The starting design, a helical minibinder of 86 residues, lay against the strands and loops of a bacterial cupin type-2 domain-containing protein.

Target sequence: MKVIDYREVVPTAFPAPAAGTTGRVVLGKADGAVNFCMRVIEFAPDGETSLHSHPWEHEQFVHEGTGRVFIEDRWFDVGPGSVLFIPSGVTHQIKNTGKGSLVFVCLVPPFAPELL

Starting sequence: NSDEEILKIVSGMSRNEIIKLINKLIEKMSRLAKERDEVMEKGLESEEGKRRLKEVLSKIRQTDHIIALILFFVGDYEIINLYMAN

All structures and binding outcomes here were computed, with no experimental measurements behind them.

From the binder's second helix, Ile26 met target Pro17, while Met29 and Ala33 covered target Leu51. Further along, Arg36 and Met40 rested against target Trp75, and Asp37 formed a salt bridge with target Lys95. The third helix placed Leu57 on target Phe70, Ile60 on target Leu51, and Asp64 within hydrogen-bonding reach of target Ser53 and Thr91. Near the binder's C terminus, Met84 lay against target His54, Pro55 and Trp56.

## Step 1: Asn86Gln

In essence, Asn86Gln pushed predicted binding upward. The terminal asparagine had touched target Phe14 and hydrogen-bonded to His52. Glutamine, one methylene longer, rested against both and bonded to the side chain and backbone of target Ser50, while binder Ala85 gained contact with target Leu115. The added reach probably suited this polar site, and Gln86 entered the parent sequence.

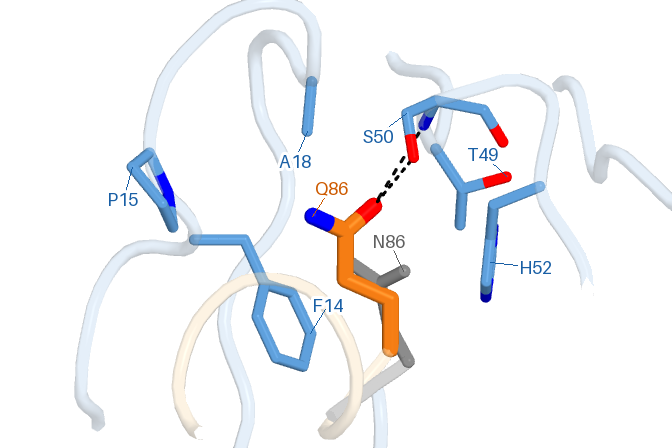
Asn86Gln near Phe14, Ser50 and His52, with the old side chain gray, the new one orange and target residues blue. These views use one predicted model apiece and draw its polar contacts as dashes; the text goes by what most predictions agree on, which may be fewer bonds.

## Step 2: Leu57Ile and Tyr83Leu

Given Leu57Ile and Tyr83Leu, computed binding dropped. Isoleucine preserved the contacts with target Phe70 and Asp73, but Leu83 gave up the tyrosine's packing against target His52. The binder's tail also lost contacts, although its Arg61 gained a salt bridge to target Glu72. A looser C terminus may have been responsible, but neither substitution was tested alone, and neither was kept.

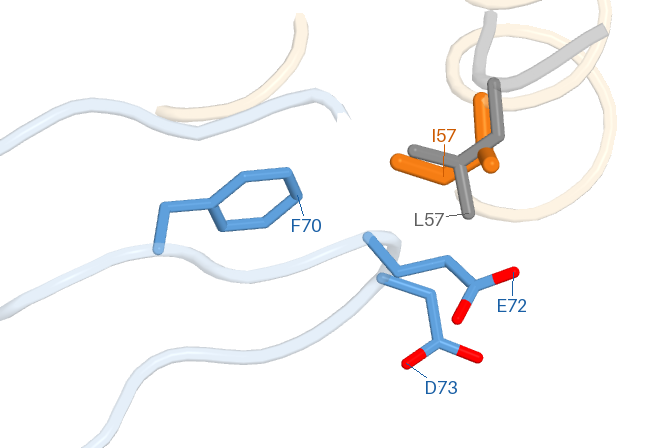
Leu57Ile beside target Phe70, Glu72 and Asp73.

## Step 3: Arg36Lys and Leu57Met

The sequence containing Arg36Lys and Leu57Met was predicted to bind more loosely. Arginine had lain against target Phe70 and Trp75 and hydrogen-bonded to Gln93, whereas lysine touched only Leu51 and Phe70. Methionine retained target Phe70 but exchanged Asp73 for Thr91. Lysine preserves the charge without the flat guanidinium group, which may have mattered beside aromatic rings, though the pairing left the cause open.

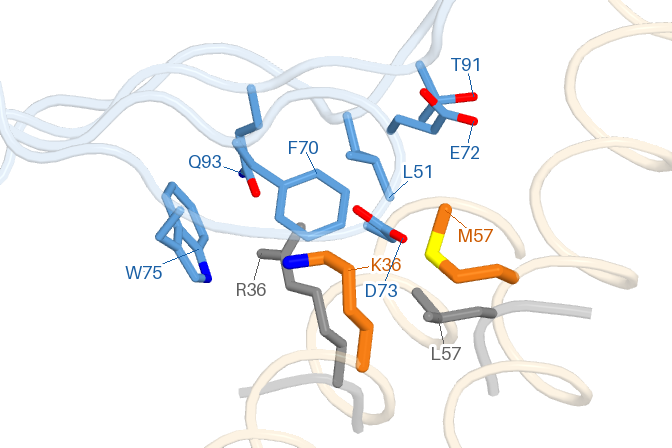
Arg36Lys and Leu57Met among target Leu51, Phe70, Trp75, Thr91 and Gln93.

## Step 4: Met40Glu and Leu53Trp

Carrying Met40Glu and Leu53Trp, the binder improved on the parent sequence in modelled binding. Methionine had simply leaned on target Trp75; glutamate hydrogen-bonded to it and formed a salt bridge with target Arg68. Leu53 had made no lasting contact, but the larger tryptophan reached target Phe70 and bonded to the Asp73 backbone. Either substitution could have contributed, and both were carried forward.

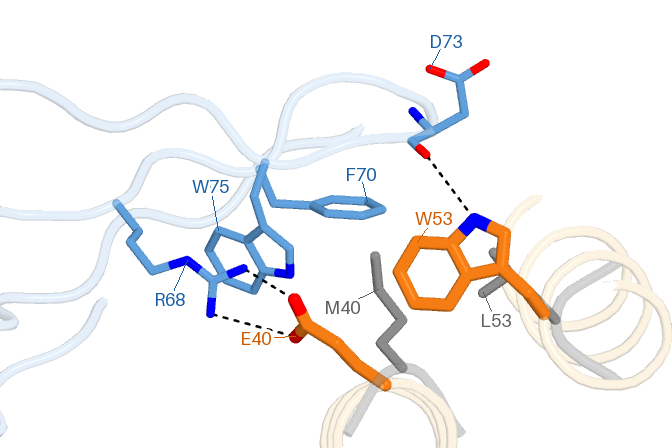
Met40Glu and Leu53Trp with target Arg68, Phe70, Asp73 and Trp75.

## Step 5: Arg36Ile

With Arg36Ile, the binder was expected to attach far less firmly. The variant could not be placed reliably on the target, so its contacts were unknown. A short, branched hydrocarbon presumably could neither span target Phe70 and Trp75 as arginine had nor replace its hydrogen bond to Gln93.

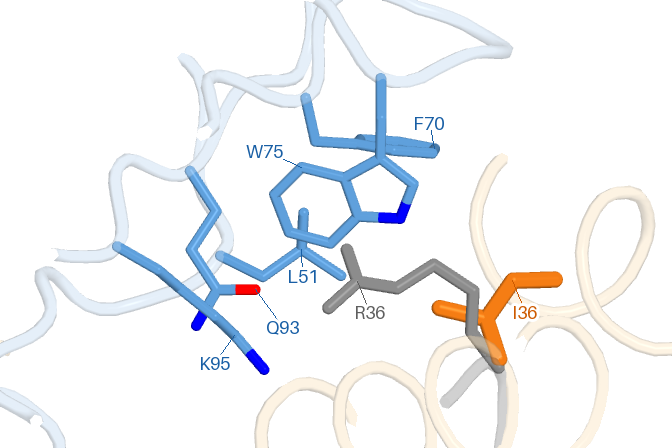
Arg36Ile laid onto the parent's pose, near target Phe70, Trp75 and Gln93.

## Step 6: Ile18Val and Met29Ile

When introduced together, Ile18Val and Met29Ile impaired predicted binding. Binder position 18 had no persistent target contact in either form, and position 29 touched target Leu51 both before and after. The contacts therefore did not explain the loss, and the parent sequence stood.

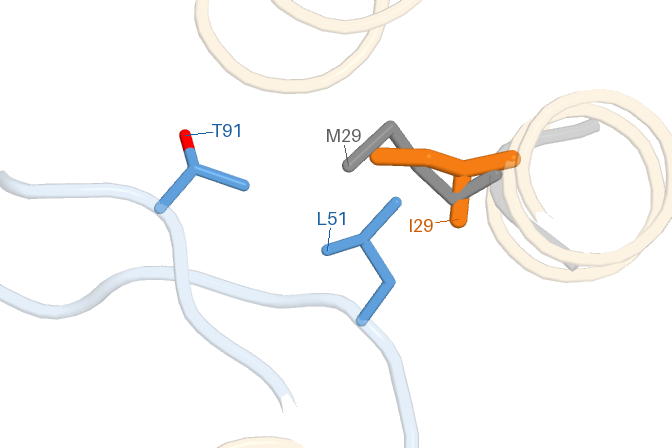
Met29Ile beside target Leu51 and Thr91.

## Step 7: Trp53Tyr

Trp53Tyr moved computed binding in neither direction appreciably. Tyrosine only grazed target Phe70 and Asp73, without the indole's hydrogen bond, and binder Glu40 lost its bridge to target Arg68. New contacts from binder Tyr77, Leu82 and Tyr83 to target Pro55, Pro15 and Ser50, respectively, may have compensated. Trp53 was retained.

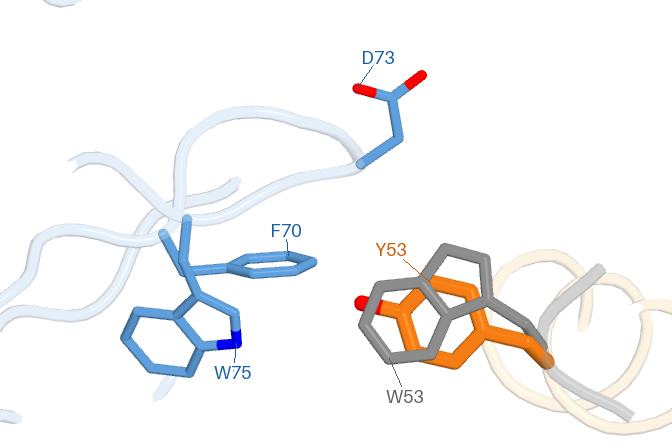
Trp53Tyr near target Phe70, Asp73 and Trp75.

## Step 8: Glu40Tyr

Modelled binding, given Glu40Tyr, stayed about level. Tyrosine gave up the salt bridge to target Arg68 and the hydrogen bond to Trp75, and lay against that tryptophan instead. Aromatic packing apparently could stand in for the polar contacts, but the substitution was not adopted.

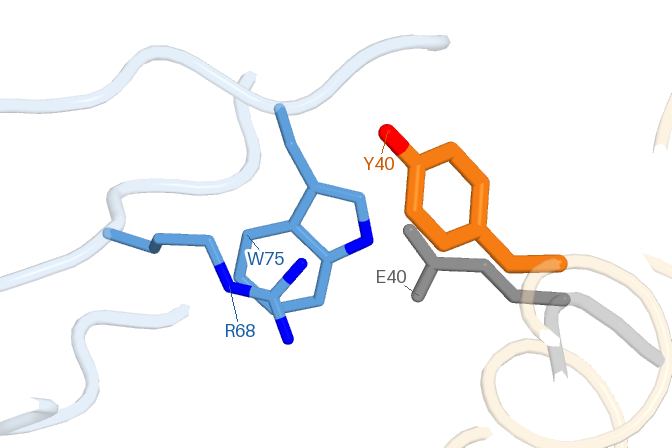
Glu40Tyr beside target Arg68 and Trp75.

## Step 9: Glu40Asp

The sequence containing Glu40Asp bound with much the same predicted tightness. The shorter acid still paired with target Arg68 but no longer bonded to Trp75, suggesting that this hydrogen bond was dispensable while the charge pair remained. The parent sequence kept Glu40.

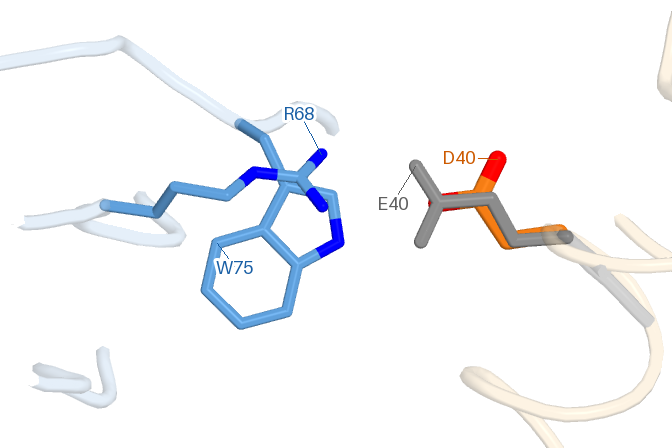
Glu40Asp with target Arg68 and Trp75.

## Step 10: Gln86Leu

Carrying Gln86Leu, the binder was essentially unchanged in computed binding. In the model of this parent, glutamine only brushed target Pro15, Ala18 and Ser50. Leucine settled against target Phe14, Ile41 and Thr49, with its backbone bonded to His54 and His58. The site thus seemed to accept hydrophobic as well as polar side chains, and Gln86 stayed.

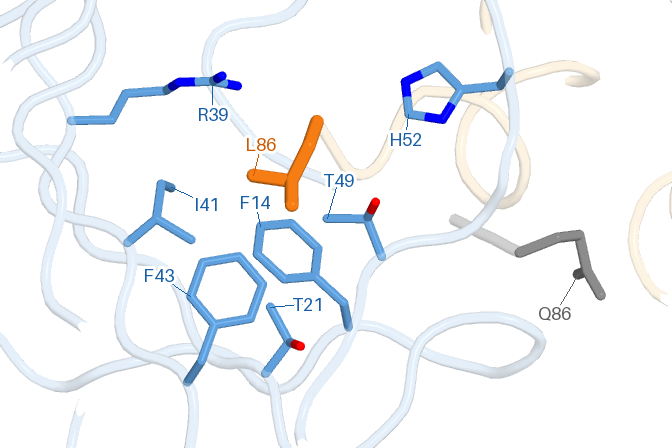
Gln86Leu near target Phe14, Ile41 and Thr49, with the old binder laid onto the new pose.

## Step 11: Glu40Lys

With Glu40Lys, the binder was predicted to hold the target far less firmly. No dependable bound arrangement emerged. The reversal removed the acid that had engaged target Arg68 and Trp75 and put a positive charge near the arginine. Since neutral tyrosine had been tolerated, repulsion was a likelier cause than the missing salt bridge alone.

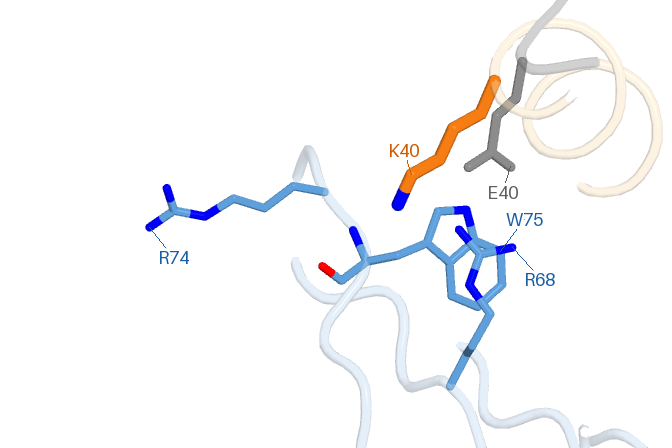
Glu40Lys laid onto the parent's pose, near target Arg68, Arg74 and Trp75.

## Step 12: Asp64Glu and Tyr77Phe

Introducing Asp64Glu and Tyr77Phe weakened modelled binding. Aspartate had hydrogen-bonded to target Ser53 and Thr91; glutamate bonded to the side chain and backbone of Ser53 but merely rested against Thr91. Neither residue at binder position 77 engaged the target consistently. The longer acid may have fitted less well, although this step could not separate the substitutions.

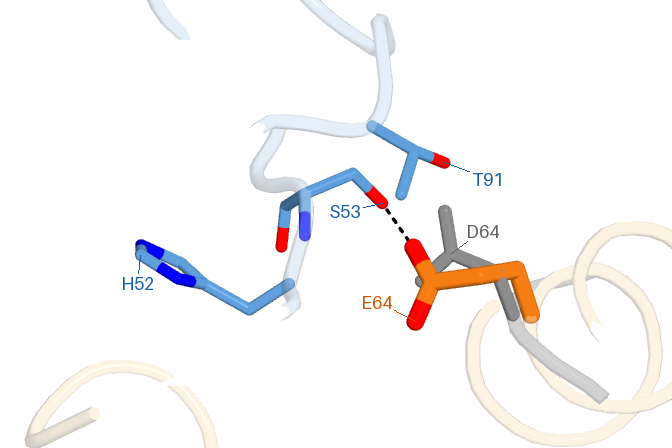
Asp64Glu beside target His52, Ser53 and Thr91.

## Step 13: Ala68Lys

Ala68Lys shifted predicted binding upward. Alanine had made no stable contact, whereas lysine hydrogen-bonded to target Ser53 and the backbone of Gly89. Its long, amine-tipped chain probably helped by reaching previously unused loop oxygens. Binder Ile60, Tyr83 and Ala85 also gained contacts with target Thr91, His52 and Pro113, respectively, although Asp64 lost its hydrogen bond to Thr91. Lys68 joined the parent sequence.

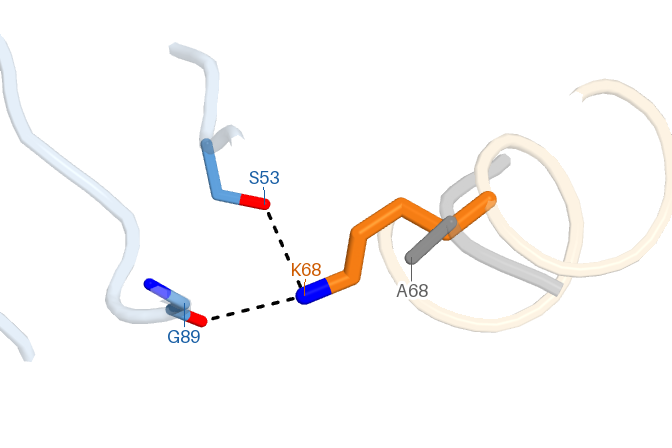
Ala68Lys with target Ser53 and Gly89.

## Step 14: Asp64Glu

Given Asp64Glu alone, computed binding fell. Glutamate kept aspartate's contacts and added hydrogen bonds to target Thr91 and the Ser53 backbone, yet binder Ile60 lost its packing against Thr91. Taken with step 12, this suggested that the extra length disturbed a close fit, and that additional hydrogen bonds need not repay such a cost.

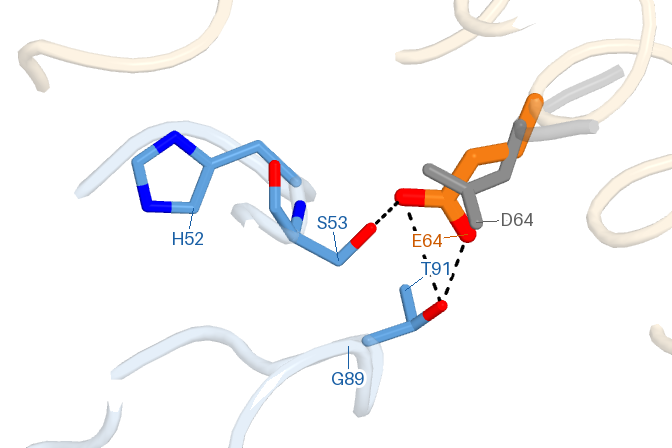
Asp64Glu among target His52, Ser53, Gly89 and Thr91.

## Step 15: Trp53Ile and Ala85Val

The sequence containing Trp53Ile and Ala85Val was expected to bind more loosely. Isoleucine lost the tryptophan's hold on target Phe70 and Asp73. Valine left target Pro113, where alanine had sat, and only skimmed His52 and Leu115. Both sites lost packing, so either could have accounted for the decline.

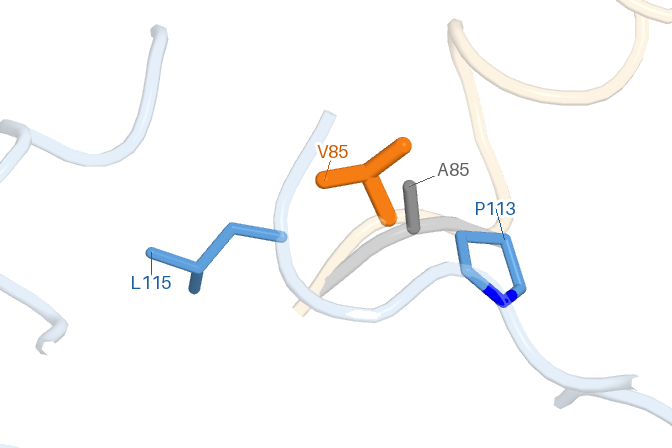
Ala85Val near target Pro113 and Leu115.

## Step 16: Glu40Leu and Leu57Ser

Carrying Glu40Leu and Leu57Ser, the binder fell far below the parent sequence in predicted binding. Leu40 touched target Phe70 in place of the polar links to Arg68 and Trp75, while the small, polar Ser57 lost contact with target Phe70 and Asp73. Binder Ile60, Asp64 and Lys68 also lost contacts. Despite gains elsewhere, the pair seemed to unsettle the third helix.

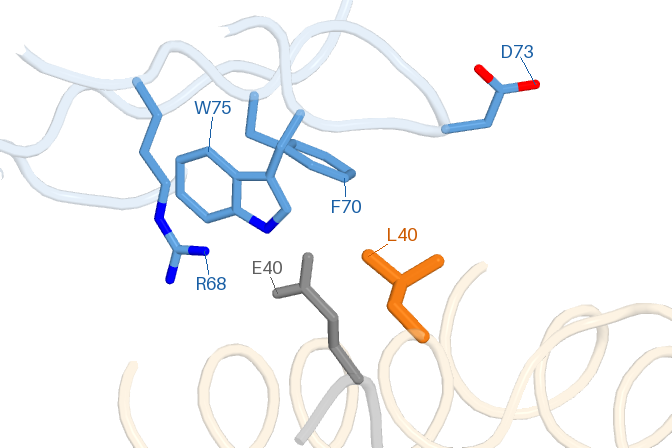
Glu40Leu among target Arg68, Phe70, Asp73 and Trp75.

## Step 17: Arg36Leu

With Arg36Leu, the binder was computed to attach far less firmly. As with isoleucine, no trustworthy placement was found. Hydrophobic bulk alone apparently could not replace arginine's combination of packing against target Phe70 and Trp75 and hydrogen bonding to Gln93, even though it removed a like charge near target Lys95.

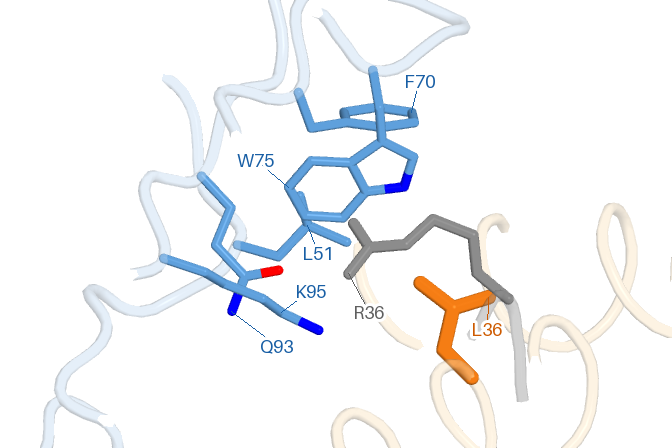
Arg36Leu laid onto the parent's pose, near target Phe70, Trp75, Gln93 and Lys95.

## Step 18: Glu40Gln

When introduced into the parent sequence, Glu40Gln impaired modelled binding. The amide kept the hydrogen bond to target Trp75 but lost the salt bridge to Arg68, and binder Tyr83 lost its backbone bond to target His52. Removing the charge plausibly mattered here because glutamine, unlike tyrosine, offered no aromatic packing in exchange.

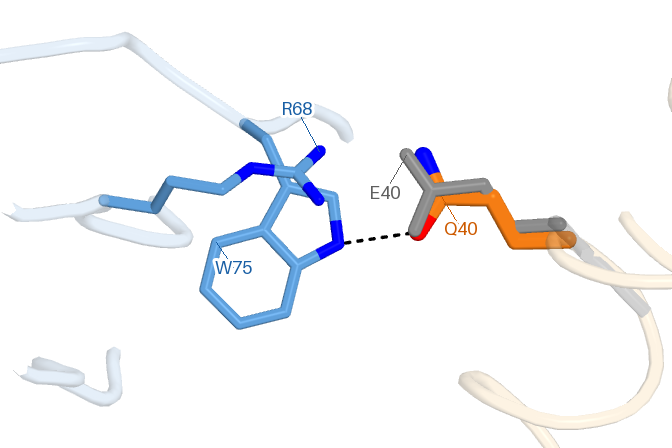
Glu40Gln beside target Arg68 and Trp75.

## The final design and the target's preferences

The best design came from step 13 and combined Met40Glu, Leu53Trp, Ala68Lys and Asn86Gln. Its predicted binding was far better than that of the starting design, and its interface was modelled with confidence.

Final sequence: NSDEEILKIVSGMSRNEIIKLINKLIEKMSRLAKERDEVEEKGLESEEGKRRWKEVLSKIRQTDHIIKLILFFVGDYEIINLYMAQ

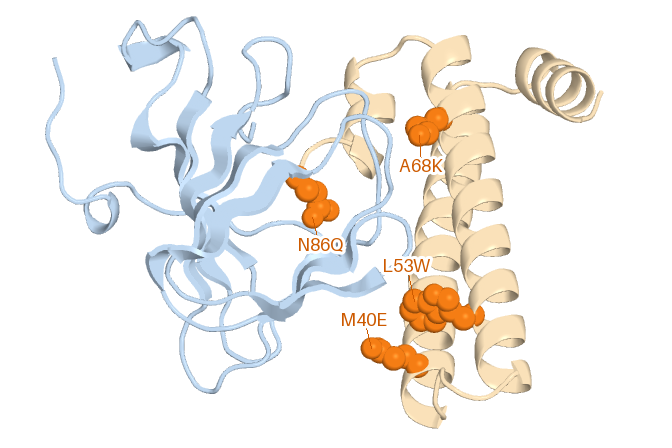
The final complex, with the target pale blue, the binder pale orange and side chains that differ from the start as orange spheres.

The predictions favored a binder that surrounded target Phe70 and Trp75. At binder position 36 this meant arginine, whose aliphatic replacements were severely penalized. Position 40 suited an acid facing target Arg68, or tyrosine against Trp75; glutamine fared worse and lysine far worse. An aromatic residue at 53 and leucine at 57 completed this patch, although the evidence for them came largely from paired substitutions.

Along the target loops bearing Ser53, Gly89 and Thr91, the predictions preferred a short aspartate at binder position 64 and a long hydrogen-bond donor, lysine, at 68. Hydrophobic residues at 29, 33 and 60 covered target Leu51, and at the terminus glutamine surpassed asparagine, with leucine about equal to glutamine. The models argued most clearly against removing Arg36, placing a positive charge at 40, lengthening Asp64, or giving up Glu40 and Leu57 together.